A lysine on the target, a DUF7768 domain-containing protein, played an unusually varied part in this site. In the starting model it formed a salt bridge with an 81-residue helical minibinder, hydrogen-bonded to its backbone and lay against its hydrophobic side chains. All structures and binding effects described here came from computational prediction, with no laboratory measurement behind them.

Target sequence: MSINKFNSEGYYDPTAYEAMTAVEKEEKALRAFRPIVYICSPYAGAVSENIENARKYSRFAVDKGYIPVAPHLLFPQFLNDNNPKERQLGLFFGNALMSKCSEVWVFGDRISAGMEAEIRRAKWKNYRLRYFTNTCEEV

Starting binder: DTQAERQMRGLSDRQFLRFLAQMQPAADRIMAEGRQRLAAGEGTEEEVADRVLEEFIRAMVRILMRLLGLPPSDDLEAFFS

Computed backbone of the complex, before any changes:
């Protein structure tokens, strides 16, 4: 198994690279007890800022002992955002990811239409919802 | 539940993490190929976007079926129903 210095999540620290074997062993032992959480946060509008915020929220989840799944960091940016097929397929993919998560964490003071759909889904499926400010303080 | 949700739930946590690890480079490749097609004038923006979406979904299904040990599927509508 190789350690990827260029992780797509952008949080890899090259100076920590040599210690990762010991960390990987400890993380494997801990993963049996770490829940996976779905990061629900804004995307449309200030897309670059919203992606950076999704990274921040994901790091916060890691610091709390969770494994974050942030669709904005995984889902590819499609070339035509006005395409209805893109929106519908993105919702299906997000719903599939959410089904593997123990909790749904909602970040931000304003709830976009896309976030409302995710929250309605979480309520309908009786997934645990937790709400946080954009500075990661639970409300 | 859609078939996609049922198949995703069928993954163990370790398999799900492997799914995410395989999806990221697939998504990156698909986007890079789509950008190359658009830059080369090979299709309209809408045609390229539709192909990127289709390729992404096919990659997801392929990776899921492989991790679950199930046969490949080309019926995307059934998968999301």

That lysine, K100, met binder residues M8, L11, D13 and F16. The binder's first helix lay near target A96 and S99, its second ran from target I36 and V69 toward P76, its third covered target F78, L89 and F93, and its fourth reached target F92.

## Mutant 1: position 16

F16W ranked far worse than the starting design. On the second helix, F16 had nestled among target I36, V69, L97 and K100, and with tryptophan the binder could no longer be placed reliably. The larger indole probably did not fit that hydrophobic recess.

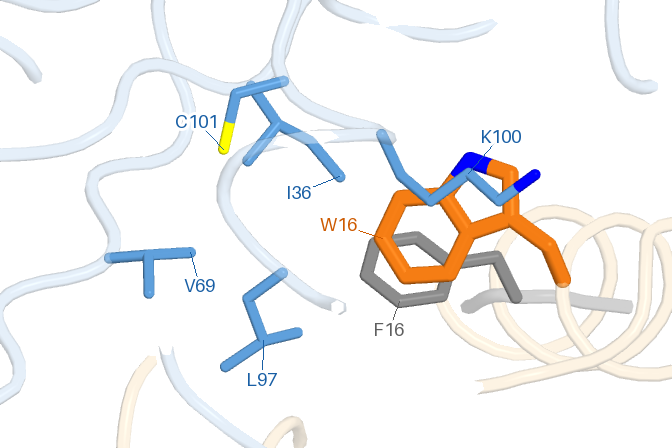
F16W is shown with the old side chain in gray, the new one in orange, and target I36, V69, L97, K100 and C101 in blue. Throughout, dashed lines are the polar contacts of just the one model drawn; the text counts only contacts that most of the models share.

## Mutant 2: across three helices

The predicted effect of L20P+A49G+V52A+F80L was strongly negative. Binder L20 had grazed target V69, L74 and L97, A49 had rested on target L79, and F80 on target F92, while V52 had no regular partner. No convincing complex remained. Proline and glycine may have destabilized their helices, although no substitution could be blamed individually.

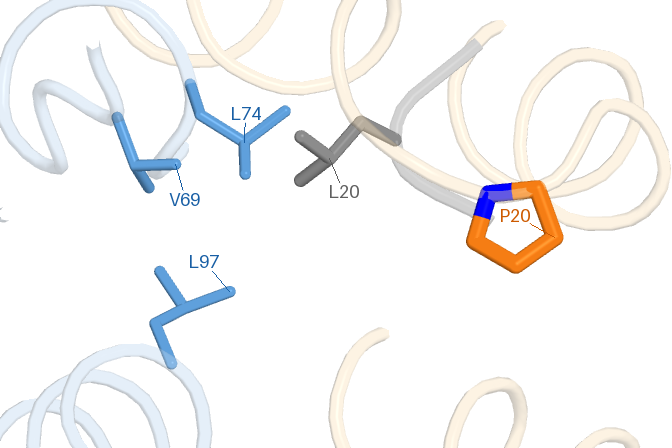
L20P is overlaid on the earlier pose beside target V69, L74 and L97.

## Mutant 3: positions 5, 17, 35 and 48

E5Y+L17F+R35K+V48L was predicted to weaken binding greatly, and the docking became uncertain. E5, on the first helix, had touched target N95 and A96 and formed a salt bridge with R121, which tyrosine could not replace. Binder L17 had leaned on target I67. Since R35 and V48 made no consistent contact, the first two substitutions were the likelier causes.

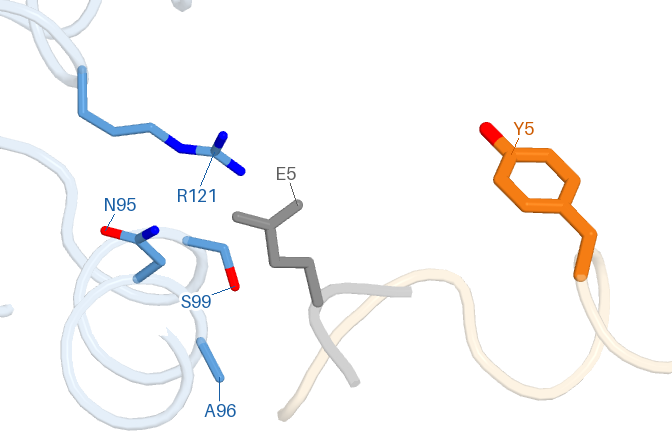
E5Y is superimposed on the earlier pose near target N95, A96, S99 and R121.

## Mutant 4: proline at 9

R9P also ranked far worse. The arginine, on the first helix, had lain against target S99, and the mutant had no dependable binding mode. Proline lacks the amide hydrogen that a helix uses, so backbone distortion may have compounded the loss of the side chain.

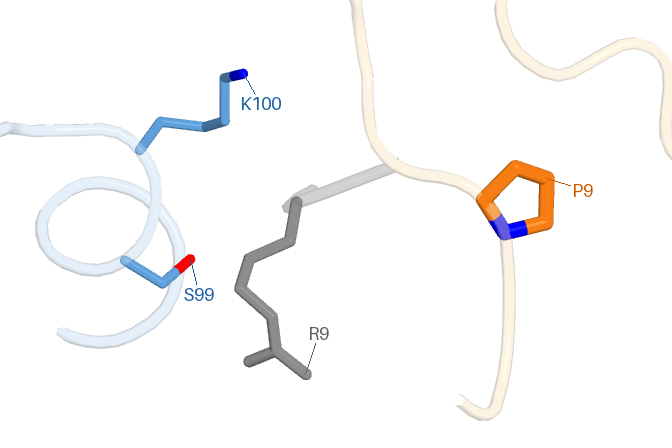
R9P is placed on the earlier pose next to target S99 and K100.

## Mutant 5: positions 9, 61 and 72

For R9L+V61K+P72E, the predicted effect was negative, and the binder's position was left in doubt. Neither V61 in the third helix nor P72 in a loop had steadily touched the target. Removing the arginine from target S99 was a plausible cause, though it was not isolated here.

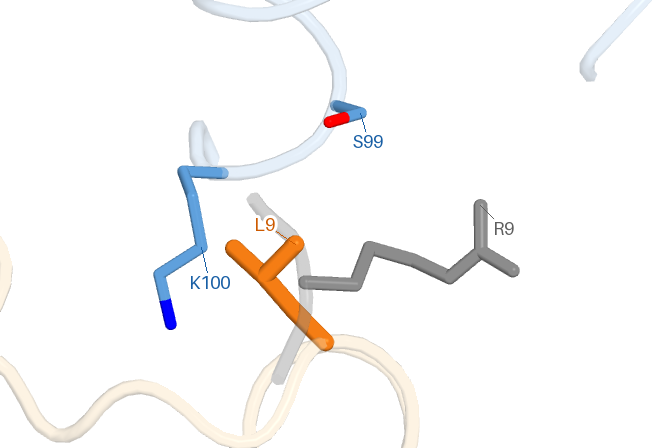
R9L is overlaid on the earlier pose by target S99 and K100.

## Mutant 6: tyrosine at 9

R9Y was predicted to weaken binding sharply. Where arginine had met target S99, tyrosine gave no trustworthy interface. Bulk alone apparently could not stand in for a long, flexible, positively charged side chain.

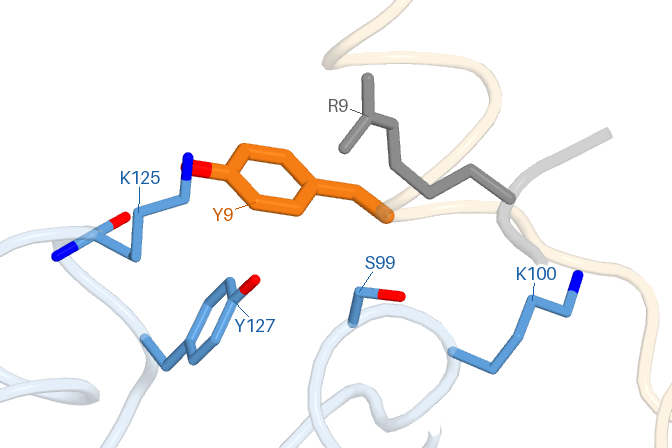
R9Y is set on the earlier pose with target S99, K100, K125 and Y127.

## Mutant 7: aspartate at 9

With R9D, the design again ranked far worse and lost its defined pose. A short acid probably could not reproduce the contact with target S99. Such different replacements all faring badly suggested a preference for arginine itself, which that modest contact did not fully explain.

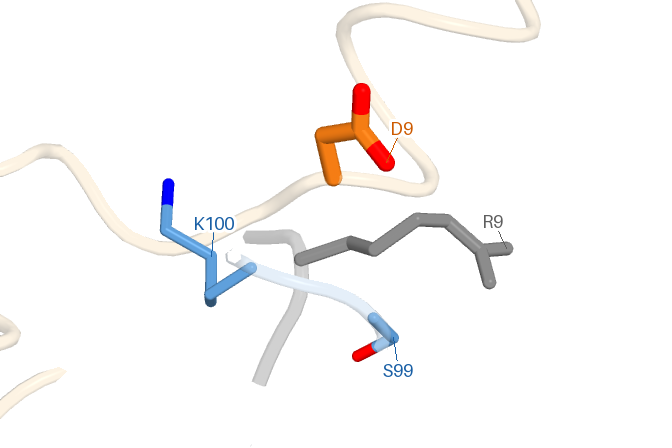
R9D is superimposed on the earlier pose alongside target S99 and K100.

## Mutant 8: position 80

F80D had a strongly negative predicted effect. F80 had brought the fourth helix against target F92, and without it no reliable complex emerged. A carboxylate is costly to strip of water and was presumably a poor partner for that aromatic ring.

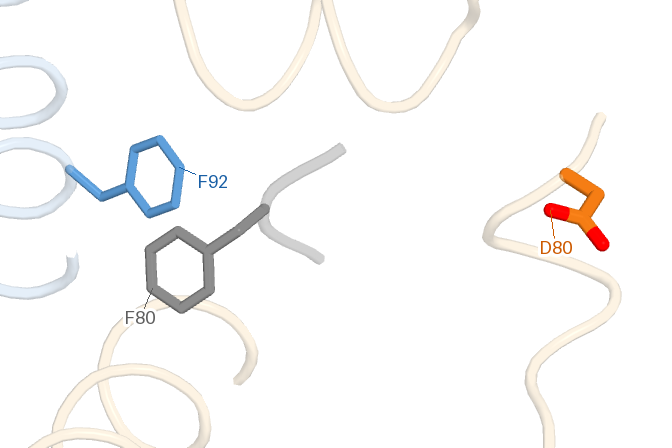
F80D is laid onto the earlier pose opposite target F92.

## Mutant 9: positions 5, 17 and 23

E5D+L17F+M23Q ranked far worse, leaving the starting sequence as the working design. The original residues had bridged to target R121, rested on I67 and brushed L74, respectively, but the mutant could not be docked with confidence. Aspartate may have been too short for the salt bridge. However, L17F was shared with mutant 3 and was equally suspect.

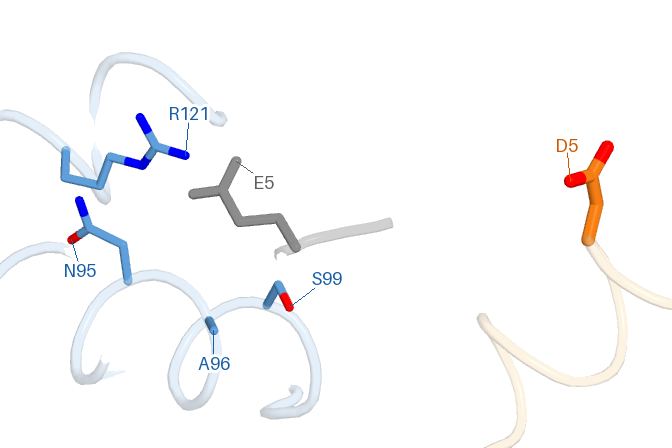
E5D is overlaid on the earlier pose among target N95, A96, S99 and R121.

## Mutant 10: position 50

D50E was predicted to strengthen binding and became the working design. On the third helix, D50 had hydrogen-bonded to target N83, whereas glutamate kept no stable contact. Elsewhere, binder L38 gained contact with target F78. A small change in seating may have helped, but the local contacts did not account for the gain.

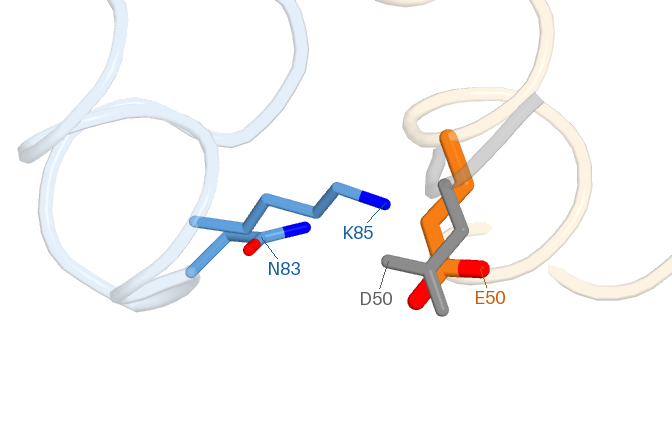
D50E is shown near target N83 and K85.

## Mutant 11: first and third helices, and the terminus

D1E+A4V+E46I+A49W ranked far worse than the new working design and was dropped. Binder position 1 lost its salt bridge to target K125, position 4 shifted its glancing contact from target A96 to F92, and position 46 no longer brushed target L79. A49 had touched target F78 and L79, but tryptophan kept only F78.

Binder M8 also left target K100, and binder L38 left target F78, while binder R9 moved away from the like charge of target K125. The bulky tryptophan may have displaced the binder, though the lost salt bridge could also have mattered.

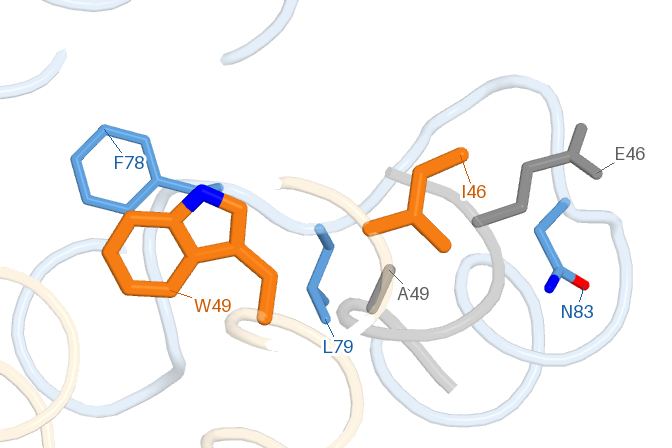
A49W and E46I appear with target F78, L79 and N83.

## Mutant 12: position 27

The predicted effect of A27K was positive, and it was kept. From the second helix, alanine had scarcely reached target L74. Lysine extended along target L74, F75 and P76 and hydrogen-bonded to the backbone of L73. Its methylenes likely suited that nonpolar surface while its amine satisfied a carbonyl. Binder L53 also gained target K85, although binder M8 lost target K100.

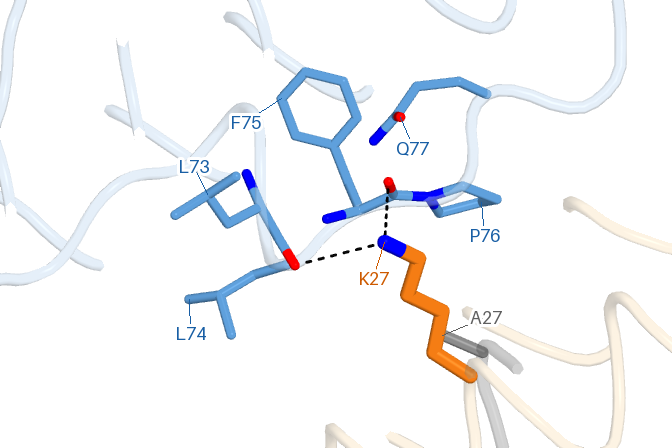
A27K is shown beside target L73, L74, F75, P76 and Q77.

## Mutant 13: positions 32, 57 and 60

A32E+I57T+M60F ranked better and was carried forward. On the third helix, position 57 switched from target L89 to F93, and position 60 stayed on F93, now with a ring of its own. Position 32 had no lasting contact before or after. Binder M8 regained target K100, while binder A4 lost target F92. Aromatic packing was an attractive explanation, but M60F was never tested alone.

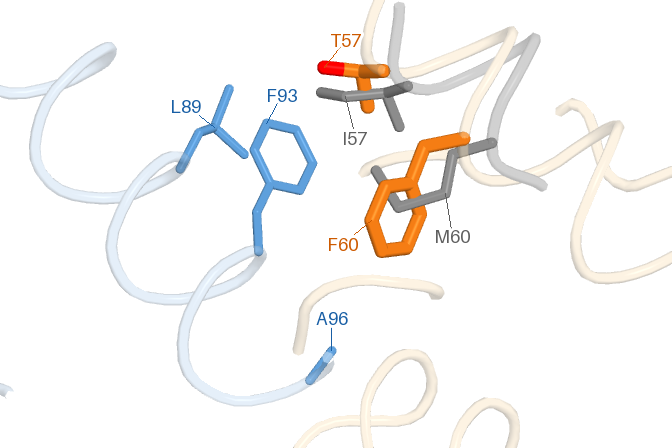
M60F and I57T are drawn with target L89, F93 and A96.

## Mutant 14: third helix and following loop

V61K+M65Y+L70I+S73N was predicted to strengthen binding, and all four joined the working design. None of these positions steadily contacted the target in either form. Instead, binder A4 and F79 picked up target F92, and binder F80 moved from target F93 to L89. The benefit was probably indirect, perhaps through repositioning of the fourth helix. V61K, also present in mutant 5, was evidently tolerated in this setting.

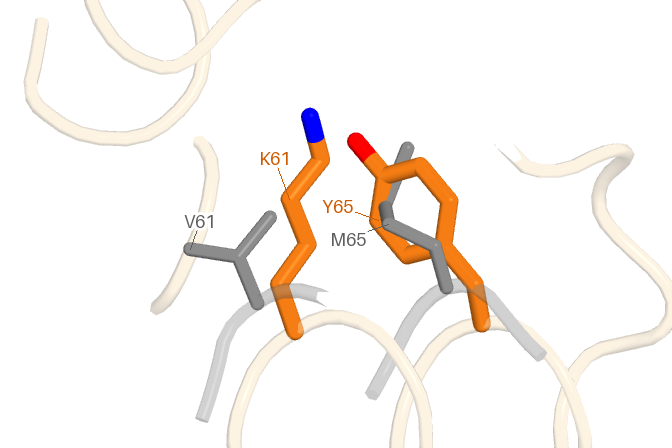
V61K and M65Y are shown, with no target residue near enough to draw.

## Mutant 15: positions 13, 16, 17 and 53

D13I+F16Y+L17V+L53M had a strongly negative predicted effect, and no credible pose survived. Binder D13 had touched target F33 and paired with K100, while F16 occupied its hydrophobic recess. Binder L17 had covered target F33, I36 and I67, and L53 had lain on target F78, E86 and L89. Losing the salt bridge or burying a tyrosine hydroxyl could each have hurt, but the contributions could not be separated.

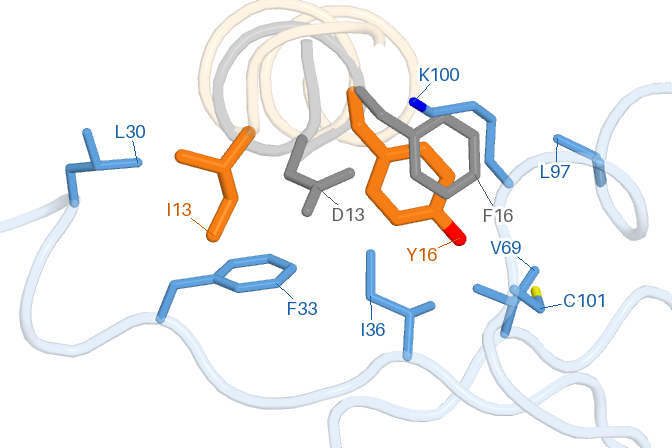
F16Y and D13I are overlaid on the earlier pose near target F33, I36, V69, L97 and K100.

## Mutant 16: position 20

L20F ranked worse, so leucine stayed. On the second helix, phenylalanine kept the contact with target V69 and added L74. Binder E5 gained target N95, while binder D13 lost target F33. The ring may have nudged the helix out of place, but the contacts gave no clear explanation.

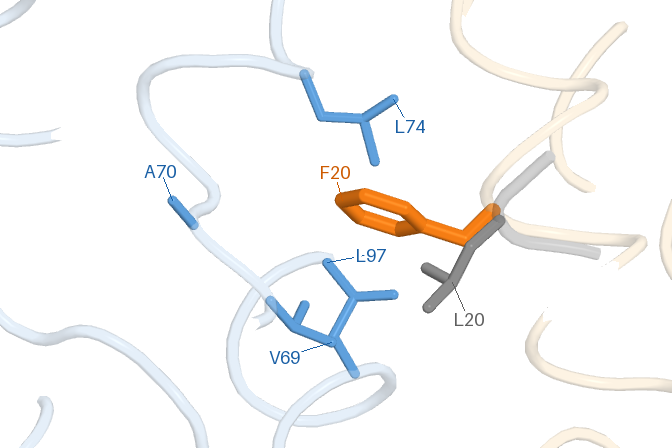
L20F is drawn with target V69, A70, L74 and L97.

## Mutant 17: position 79

F79W left predicted binding essentially unchanged and was not adopted. Either ring on the fourth helix lay against target F92, although binder D13 again lost target F33. This position seemed to have room for an indole without profiting from it.

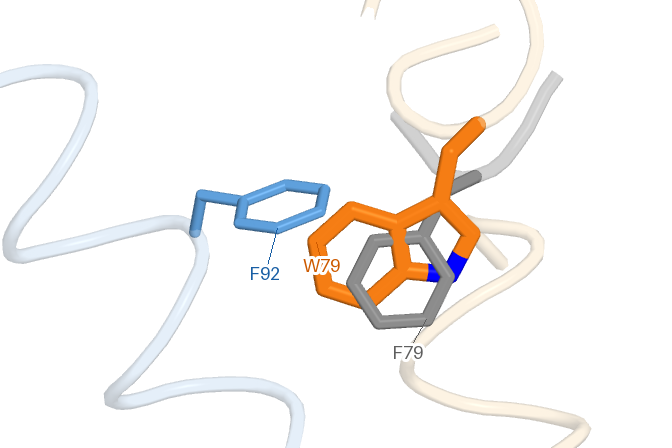
F79W is shown against target F92.

## The final design

The best design was mutant 14, which ranked far better than the start and had a confidently predicted interface. It carried A27K+A32E+D50E+I57T+M60F+V61K+M65Y+L70I+S73N.

Final binder: DTQAERQMRGLSDRQFLRFLAQMQPAKDRIMEEGRQRLAAGEGTEEEVAERVLEEFTRAFKRILYRLLGIPPNDDLEAFFS

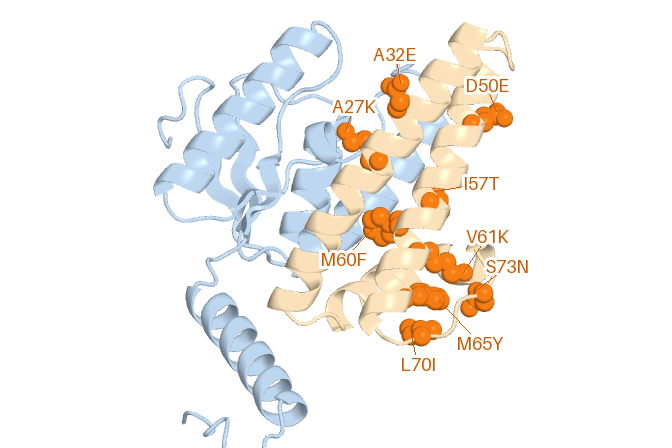
The final complex is shown with the target in pale blue, the binder in pale orange and side chains that differ from the start as orange spheres.

## What this target wanted

The predictions favored a broad hydrophobic face with carefully sized side chains. Binder F16, L17 and L20 covered the patch around target I36 and V69, with A49, V52 and L53 on target F78, F56 and F60 on target F93, and F79 and F80 on target F92.

Around that face, the favored designs kept acids at binder positions 1, 5 and 13 for target K125, R121 and K100, although none was tested alone. Single substitutions supported arginine at 9, glutamate at 50 and a lysine at 27 that reached the backbone of target L73.

The predictions argued against larger rings at binder position 16, phenylalanine at 20, an acid at 80 and replacing R9. Added contact did not always help, while substitutions outside the interface sometimes did.